# Fitting a helical minibinder to a DUF6036 domain

How does a small helical protein grip a surface made mostly of loops? This site on a DUF6036 domain-containing protein from Actinomycetota mixes exposed backbone with alanines, aromatic rings and charged side chains. A binder has to cover the nonpolar patches while compensating any polar groups it takes away from water.

Target sequence: MFDAPLDAAQIKRYLAELADTLHDDQQRTVIIVGGALLAWHGLRESTHDVDSIKRLDTVLKNAVMRVAQRYDLAPKWLNDSAAAFIPATFKPDECEILLEHPSLLVLGIPWNQLFLMKLFASRATDTEDIEAIWPHCSFGTVDDAVLAFYEAYPHAAHDEYLADHVTLII

Starting binder, 81 residues: MLANLTPEGRADLERAARLGREELERFFETFFERVEKHLAEAEGSPSDEEDFEEFIDQYGEQLEKNLRIIRQRLIRRLRAN

Computed backbone of the complex, before any changes:
């Protein structure tokens, strides 16, 4: 089975379908990060999954599976694997509302935090994403972004070359 | 080569080593806090087990990155002094 990528229209559609599938009176929240958020903003054409930094409860995970079965999607097309890497500087009230539904509130992580998460992961494929995110950030300089990085990830060892690396990317 | 370190070079190397120790201590404090949070939130499903394994793998990659940075900093200070 091939893991088909999702574009912005599909992400929006499937999140709306997920909201319609939820029937209880509790509004659940997901906080979108990573490639899905970039696709939502038109900075990428597609992503392999929709990743949330907020844990999904069992009811929501079951609804994700039902949507996956209905539309022949990967079982974890929406997942919470990013929840383990929440920046220490993350503030939920700074998120952008992407979709508001009585059963589901879909938030997007702030641009600065998205940048810092990508920098922390720093895989080869993240270079283009980091470059695309930078113009939307409110950092005044690369040095400001590096300072913010170590505030967000205080367990990261200080890399003397991080500022140079960021400069080459952006 | 080590016997030729100046007092300034020795102090610089000692500061780099102390920084590396402090960085590793923070790393493991954060790691164990995240382990405790993950276990407290887990519901015991196969999905939870997969998420935990991915978390451990990703933290292992960050540990390797931290160790590489610390090692390179120590070697660089040694060679500069």
């Amino acid at each position: 089975m091939f893991d088909a990528p999702l574009d912005a229209a599909q992400i929006k559609r499937y999140l709306a379908e997920l909201a319609d599938t939820l029937h209880d009176d509790q509004q659940r929240t997901v906080i979108i990060v990573g490639g899905a958020l970039l696709a939502w903003h038109g900075l990428r054409e597609s992503t392999h999954d929709v990743d949330s930094i907020k844990r999904l409860d069992t009811v929501l995970k079951n609804a994700v599976m039902r949507v996956a079965q209905r539309y022949d999607l990967a079982p974890k097309w929406l997942n919470d694997s990013a929840a383990a890497f929440i920046p220490a500087t993350f503030k939920p009230d700074e998120c952008e509302i992407l979709l508001e539904h009585p059963s589901l509130l879909v938030l997007g992580i702030p641009w600065n935090q998205l940048f810092l998460m990508k920098l922390f992961a720093s895989r080869a494929t993240d270079t283009e994403d980091i470059e695309a995110i930078w113009p939307h950030c409110s950092f005044g300089t690369v040095d400001d972004a590096v300072l913010a990085f170590y505030e967000a990830y205080p367990h990261a060892a200080h890399d003397e070359y991080l500022a140079d690396h960021v400069t080459l990317i952006i | 080569m080590l016997a030729n370190l100046t007092p300034e070079g020795r102090a610089d190397l000692e500061r780099a080593a102390r920084l590396g120790r402090e960085e590793l201590e923070r790393f493991f404090e954060t790691f164990f806090e995240r382990v405790e949070k993950h276990l407290a939130e887990a519901e015991g499903s196969p999905s939870d087990e997969e998420d935990f394994e991915e978390f451990i793998d990703q933290y292992g990659e960050q540990l390797e990155k931290n160790l590489r940075i610390i090692r390179q900093r120590l070697i660089r200070r040694l060679r500069a002094n």

All structures and outcomes here are computed predictions, and no binding has been measured. Each mutant is built on the baseline, the best design so far, and compared with it.

## The connecting loop and the helices on either side

Q: Does Glu43Ser render the binder less effective at binding the target?

A: No, it is predicted to be about equally effective. Glu43, in the loop between the binder's helices, hydrogen-bonds to target Thr58, whereas the shorter serine finds no lasting partner. Elsewhere, binder Ser47 loses its hydrogen bond to target Lys76, and binder Ile70 settles against target Ala157. The Thr58 bond seems dispensable in this setting. The starting design remains the baseline.

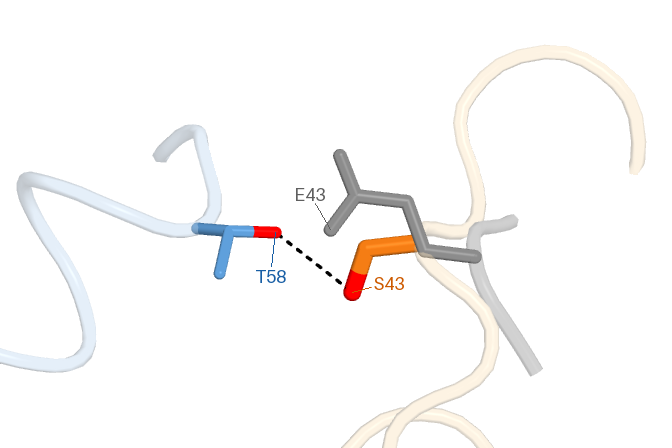
Glu43Ser beside target Thr58, with the old side chain in gray, the new one in orange and the target in blue. In every panel, a dashed line is a polar contact in that particular model; the text follows the consensus of the predictions, so the two can differ.

Q: Is the Arg73Phe mutant a weaker or stronger partner for the target?

A: Weaker, the prediction says. Arg73, on the binder's second helix, donates a hydrogen bond to the backbone of target His158. With phenylalanine, the binder cannot be placed reliably, so its new contacts are unknown. A nonpolar ring may be a poor neighbor for a target loop carrying the acidic Asp159 and Glu160.

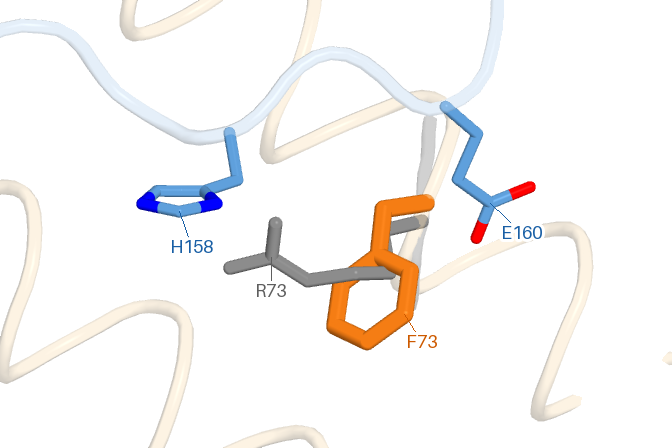
Arg73Phe laid onto the earlier design's pose, with target His158 and Glu160.

Q: Can you tell me whether Thr30Gln improves or worsens binding?

A: Neither; it looks neutral in the model. Threonine and glutamine at this first-helix position both rest against target His155, which suggests some latitude in side-chain length. Binder Asp51 gains a salt bridge to target Lys61 and binder Gln62 meets target Phe85, while binder Ser47 lets go of target Lys76. Thr30 stays.

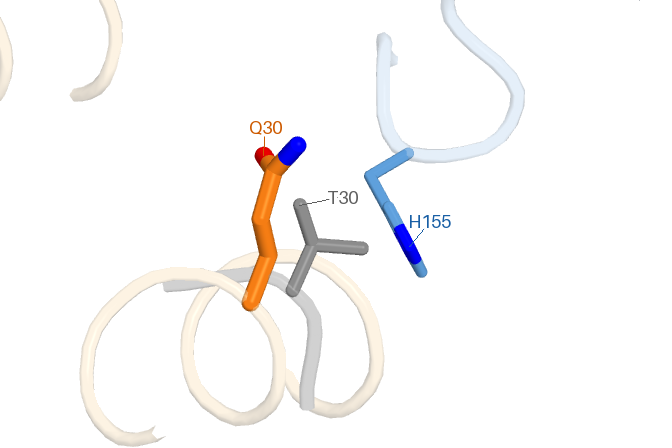
Thr30Gln next to target His155.

Q: Would you expect His38Phe to loosen the binder's hold?

A: No, it tightens the predicted hold. His38, on the binder's first helix, only grazes target Arg55, but phenylalanine packs against it. A benzene ring suits both the hydrocarbon stem and the flat, charged tip of arginine, which may explain the gain. Binder Asp51 also pairs with target Lys61, while hydrogen bonds from binder Ser47 to target Lys76 and from binder Gln62 to the target's Phe120 backbone disappear. This mutant becomes the baseline.

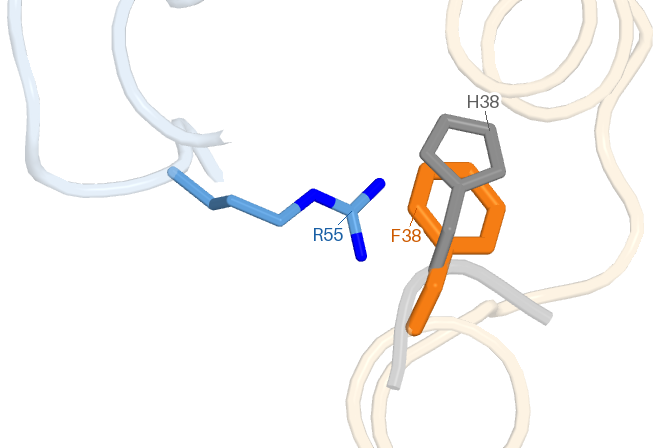
His38Phe next to target Arg55.

## Along the second helix

Q: Does Lys65Leu strengthen how the binder holds onto the target?

A: No, predicted binding gets much weaker. Binder Lys65 only brushes target Phe120, yet the leucine mutant has no dependable docked arrangement. So faint a contact does not explain so large a loss.

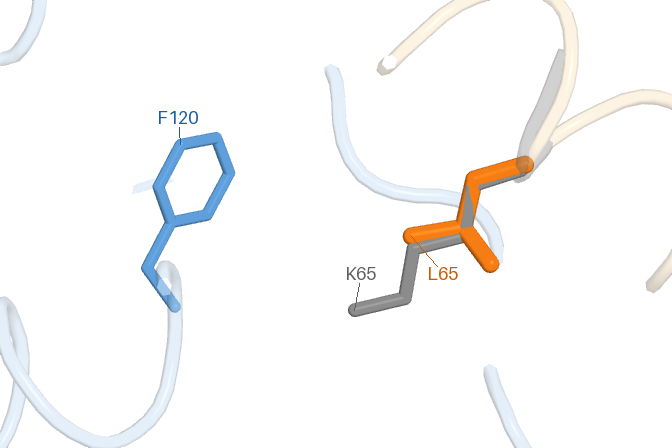
Lys65Leu superimposed on the earlier design's pose, with target Phe120.

Q: Does Arg73Leu make the binder less effective?

A: Yes, far less effective in the model. The binder gives up the arginine that bonds to the target's His158 backbone, and its position on the target becomes uncertain. Since aromatic and aliphatic replacements both fare poorly, the position probably favors a long, polar or positively charged side chain.

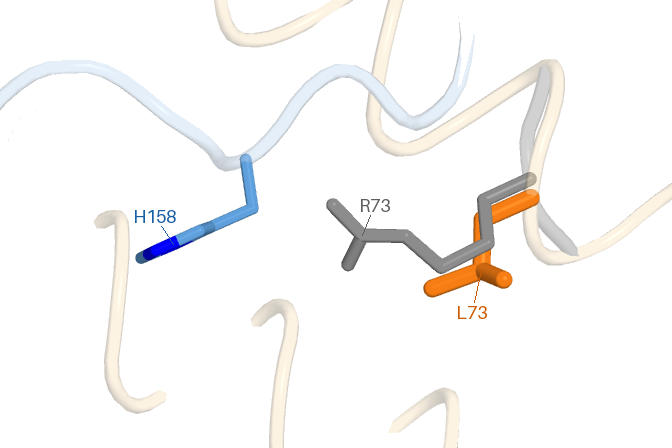
Arg73Leu with target His158.

Q: Is the Gln58Arg mutant a weaker or stronger partner?

A: Apparently neither, as computed. Binder Gln58 lies against target Phe85, and arginine preserves that packing while bringing a positive charge close to target Arg123. The packing may matter more than the identity of the tip. The baseline keeps glutamine.

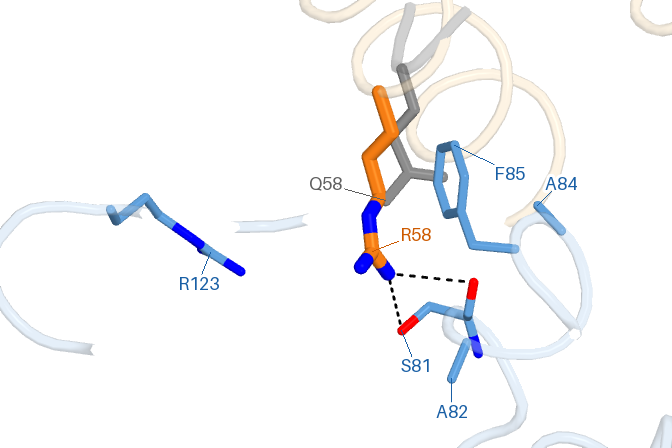
Gln58Arg among target Ser81, Ala82, Ala84, Phe85 and Arg123.

Q: Does Glu49Ala improve or worsen binding?

A: Neither; the predicted effect is neutral. Binder position 49 makes no persistent contact with the target as either glutamate or alanine, so there is presumably little to lose or gain. The replacement is not carried forward.

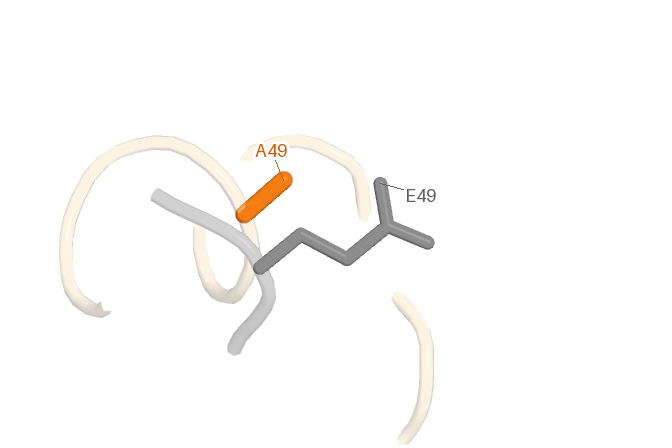
Glu49Ala, with no target residue near enough to draw.

## Around the target's His155 and Phe85 loops

Q: Would you expect Phe27Leu to loosen the hold?

A: Yes, the modelled hold loosens. Phe27, on the binder's first helix, packs against target His155, and leucine fails to maintain that contact. Binder Asn66 also loses its bond to the His155 backbone and its packing on target Ala156, and binder Arg34 loses its bond to the target's Ile86 backbone. A new contact between binder Ile70 and target Ala157 does not make up the difference. The ring may help seat the His155 loop where other binder residues can reach it.

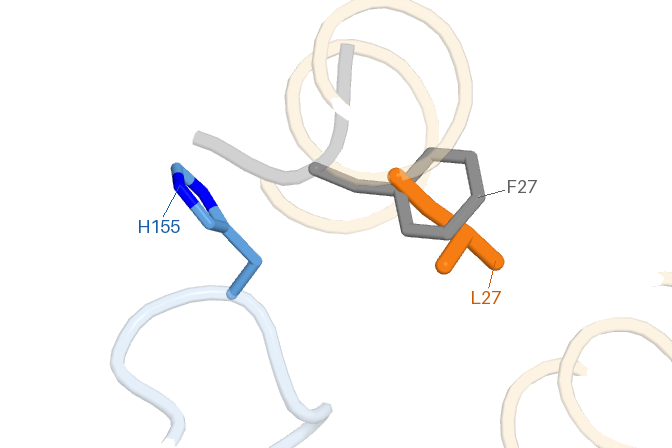
Phe27Leu beside target His155.

Q: Do Arg34Lys and Asn66Leu together strengthen the hold?

A: No, binding is predicted to be much weaker. In the baseline, Arg34 on the binder's first helix hydrogen-bonds to the backbone of target Ala84 and Ile86. Asn66 on its second helix does the same at target His155 and Ala157, while packing on Ala156 and Ala157. The mutant yields no trustworthy complex. Lysine lacks arginine's broad array of donors and leucine's side chain has none, so either replacement could be responsible.

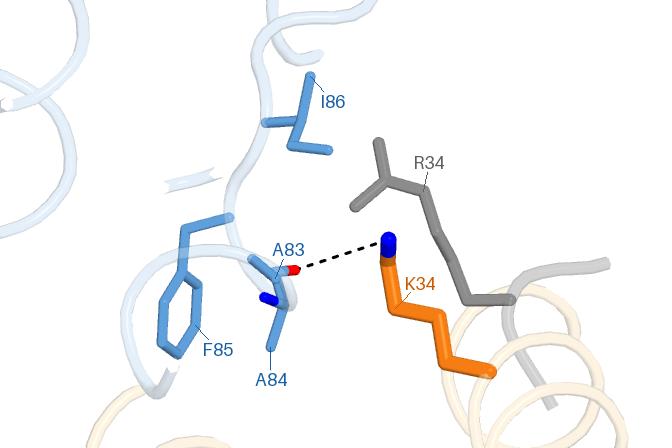
Arg34Lys with target Ala83, Ala84, Phe85 and Ile86.

Q: Does Glu50Asp render the binder less effective?

A: No, it is computed to be about as effective. Glu50, early in the binder's second helix, forms a salt bridge with target Lys76 that the shorter aspartate does not sustain. Binder Arg34 also loses its bond to the target's Ile86 backbone. Neither contact appears essential, and the baseline is unchanged.

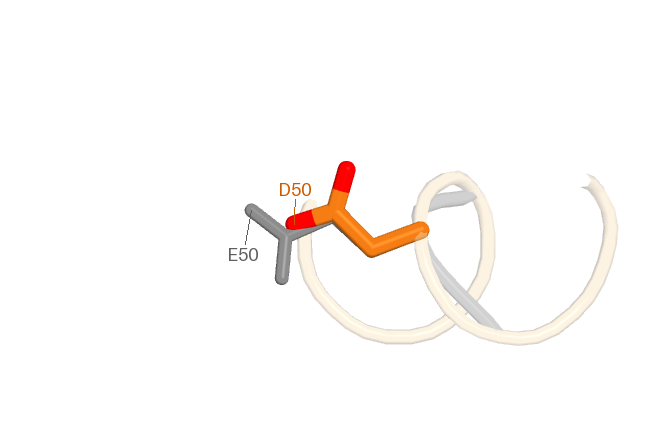
Glu50Asp, with the old binder laid onto the new pose and no target residue close enough to show.

Q: Is the mutant with Glu50Met and Asn66Ile a weaker or stronger partner?

A: Much weaker, by prediction. The binder loses both the charge that pairs with target Lys76 and the amide that bonds to the target's His155 and Ala157 backbone, and no convincing placement emerges. Asn66Ile is the likelier cause, because Glu50Asp gives up the salt bridge at no clear cost. Neither replacement is tested alone, however.

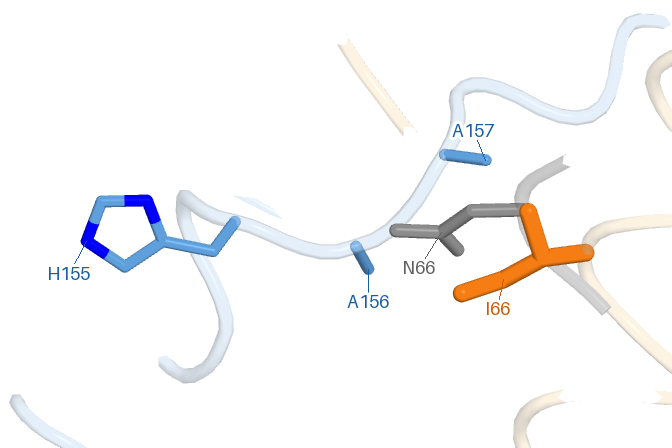
Asn66Ile with target His155, Ala156 and Ala157.

Q: Can you tell me whether Tyr59Trp improves or worsens binding?

A: It improves predicted binding. Tyr59, on the binder's second helix, leans on target Phe85, whereas tryptophan leans on target His155. The larger indole plausibly fills the space between these target loops better. Trp59 joins Phe38 in the baseline.

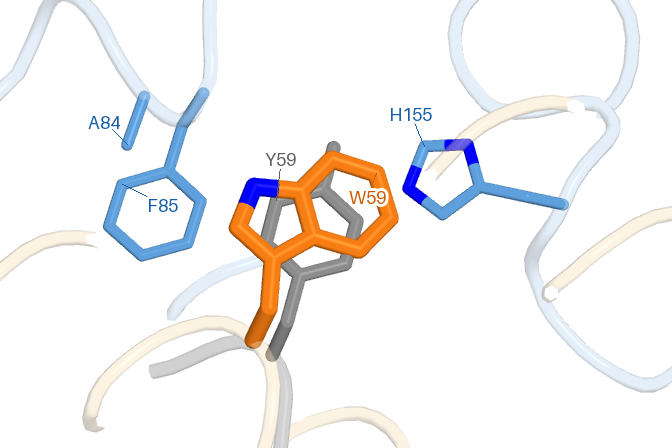
Tyr59Trp with target Ala84, Phe85 and His155.

Q: Would you expect Phe55Tyr with Lys65Leu to loosen the hold?

A: Yes, the predicted hold loosens greatly. On the binder's second helix, Phe55 covers target Ala84, and in this baseline Lys65 hydrogen-bonds to the backbone of target Phe120. How the mutant would sit is unresolved. Lys65Leu is already very damaging alone and could account for the result, which leaves the effect of the tyrosine hydroxyl unknown.

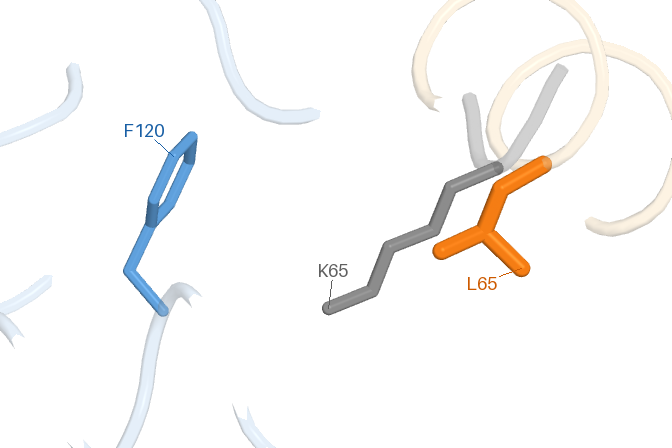
Lys65Leu overlaid on the earlier design's pose, beside target Phe120.

Q: Do Gln62Ala and Ile69Leu strengthen how the binder holds on?

A: Yes, together they strengthen computed binding. Both lie on the binder's second helix. Gln62 packs against target Phe120, while the small alanine meets target Phe85 instead. Leucine keeps isoleucine's contacts with target Ala157 and Asp159.

Around them, binder Trp59 now reaches target Phe85 as well as His155, and binder Glu23 gains a hydrogen bond to target His158. Binder Arg73 trades its bond to the His158 backbone for packing on target Glu160, so that bond alone probably does not explain the arginine's value. The surfaces may nest more closely, though the credit cannot be divided between the replacements. Both enter the baseline.

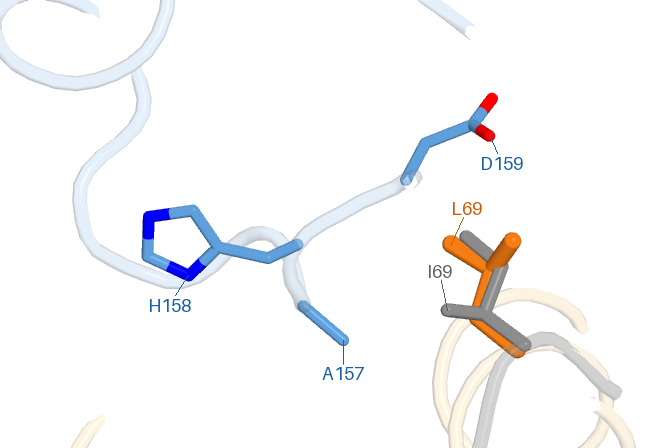
Ile69Leu with target Ala157, His158 and Asp159.

## The flanks near target Arg55 and Glu160

Q: Does Phe38Leu render the binder less effective?

A: Yes, it is predicted to be far less effective. Leucine still touches target Arg55, as phenylalanine does. Binder Glu54 gains packing on target Ser81, and binder Gln58 loses it on target Ala84. These shifts hardly explain the size of the drop. Because phenylalanine outperforms both histidine and leucine, a flat, nonpolar aromatic face may be what suits the arginine.

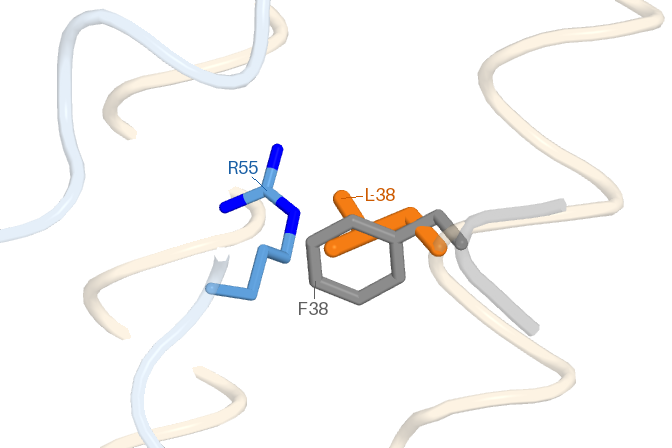
Phe38Leu beside target Arg55.

Q: Is the Glu43Gln mutant a weaker or stronger partner?

A: Weaker, it appears from the model. In this baseline, binder Glu43 packs against target Asp57 and Thr58 and hydrogen-bonds to the side chain and backbone of Thr58. Glutamine keeps the bonds and removes a negative charge near Asp57, which might seem helpful. However, the loop's packing is lost, as is that of binder Gln58 on target Ala84. This may outweigh the electrostatic relief, but serine is tolerated in the starting design, so any preference for glutamate may depend on context.

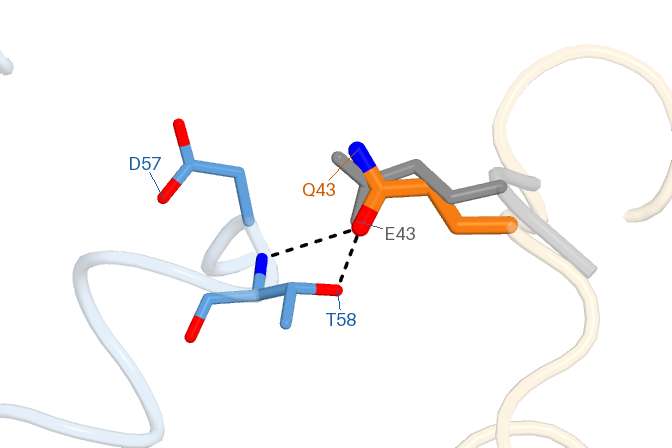
Glu43Gln with target Asp57 and Thr58.

Q: Does combining Phe27Tyr with Arg76Leu improve or worsen binding?

A: It worsens predicted binding. Tyrosine preserves the ring contact with target His155. Arg76, near the end of the binder's second helix, forms a salt bridge with target Glu160 and lies against Tyr161, and leucine scarcely reaches either. Binder Asp48 gains a salt bridge to target Arg55, and binder Arg73 returns from target Glu160 to the His158 backbone. The lost Arg76 contacts are the more obvious suspect, though a cost from tyrosine cannot be excluded. Neither replacement is kept.

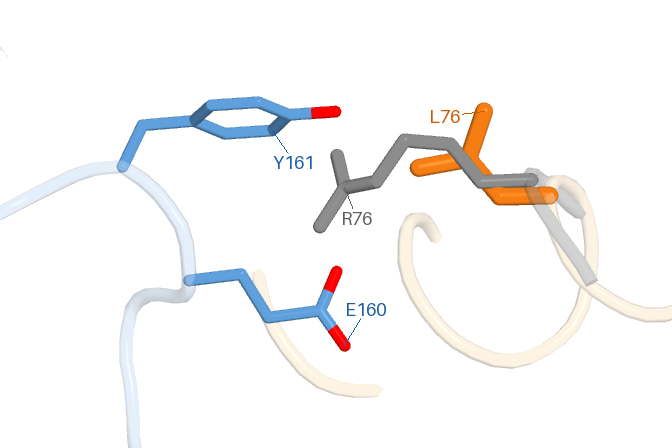
Arg76Leu with target Glu160 and Tyr161.

## The interface as a whole

The best design carries His38Phe, Tyr59Trp, Gln62Ala and Ile69Leu. It is predicted to bind far better than the start, and its interface is modelled with confidence.

Final sequence: MLANLTPEGRADLERAARLGREELERFFETFFERVEKFLAEAEGSPSDEEDFEEFIDQWGEALEKNLRLIRQRLIRRLRAN

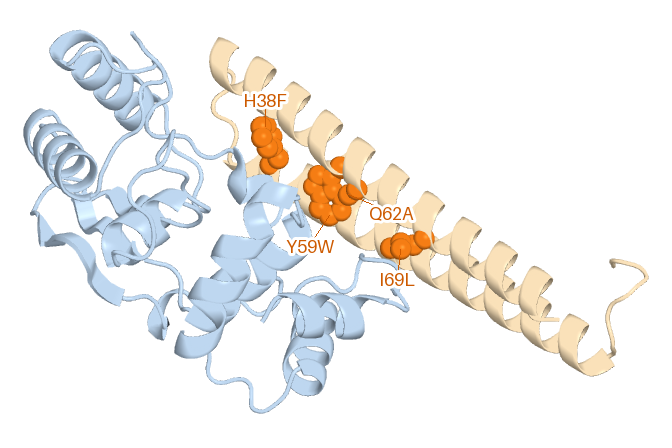
The final complex, with the target in pale blue, the binder in pale orange and the side chains that differ from the start as orange spheres.

The predictions favor aromatic faces at key binder positions: Phe38 against target Arg55, Phe27 against target His155, and Trp59 spanning target Phe85 and His155. Alongside these, they favor a small Ala62 together with an aliphatic Leu69.

They also favor keeping polar side chains where the target exposes backbone or charge. Binder Arg34 and Asn66 bond to the backbone of the target's Phe85 and His155 loops, although the evidence for their importance comes only from double mutants. Binder Arg73, Arg76 and Arg77 gather around target Glu160, and binder Glu43 fits against target Thr58. Binder Lys65 is worth retaining despite its sparse contacts.

Binder positions 30, 49, 50 and 58 each tolerate the replacement tried, without predicted benefit. The changes to avoid, according to the models, are leucine in place of the rings at 27 and 38, glutamine at 43, and nonpolar side chains at 65 and 73, and probably at 66 and 76 as well.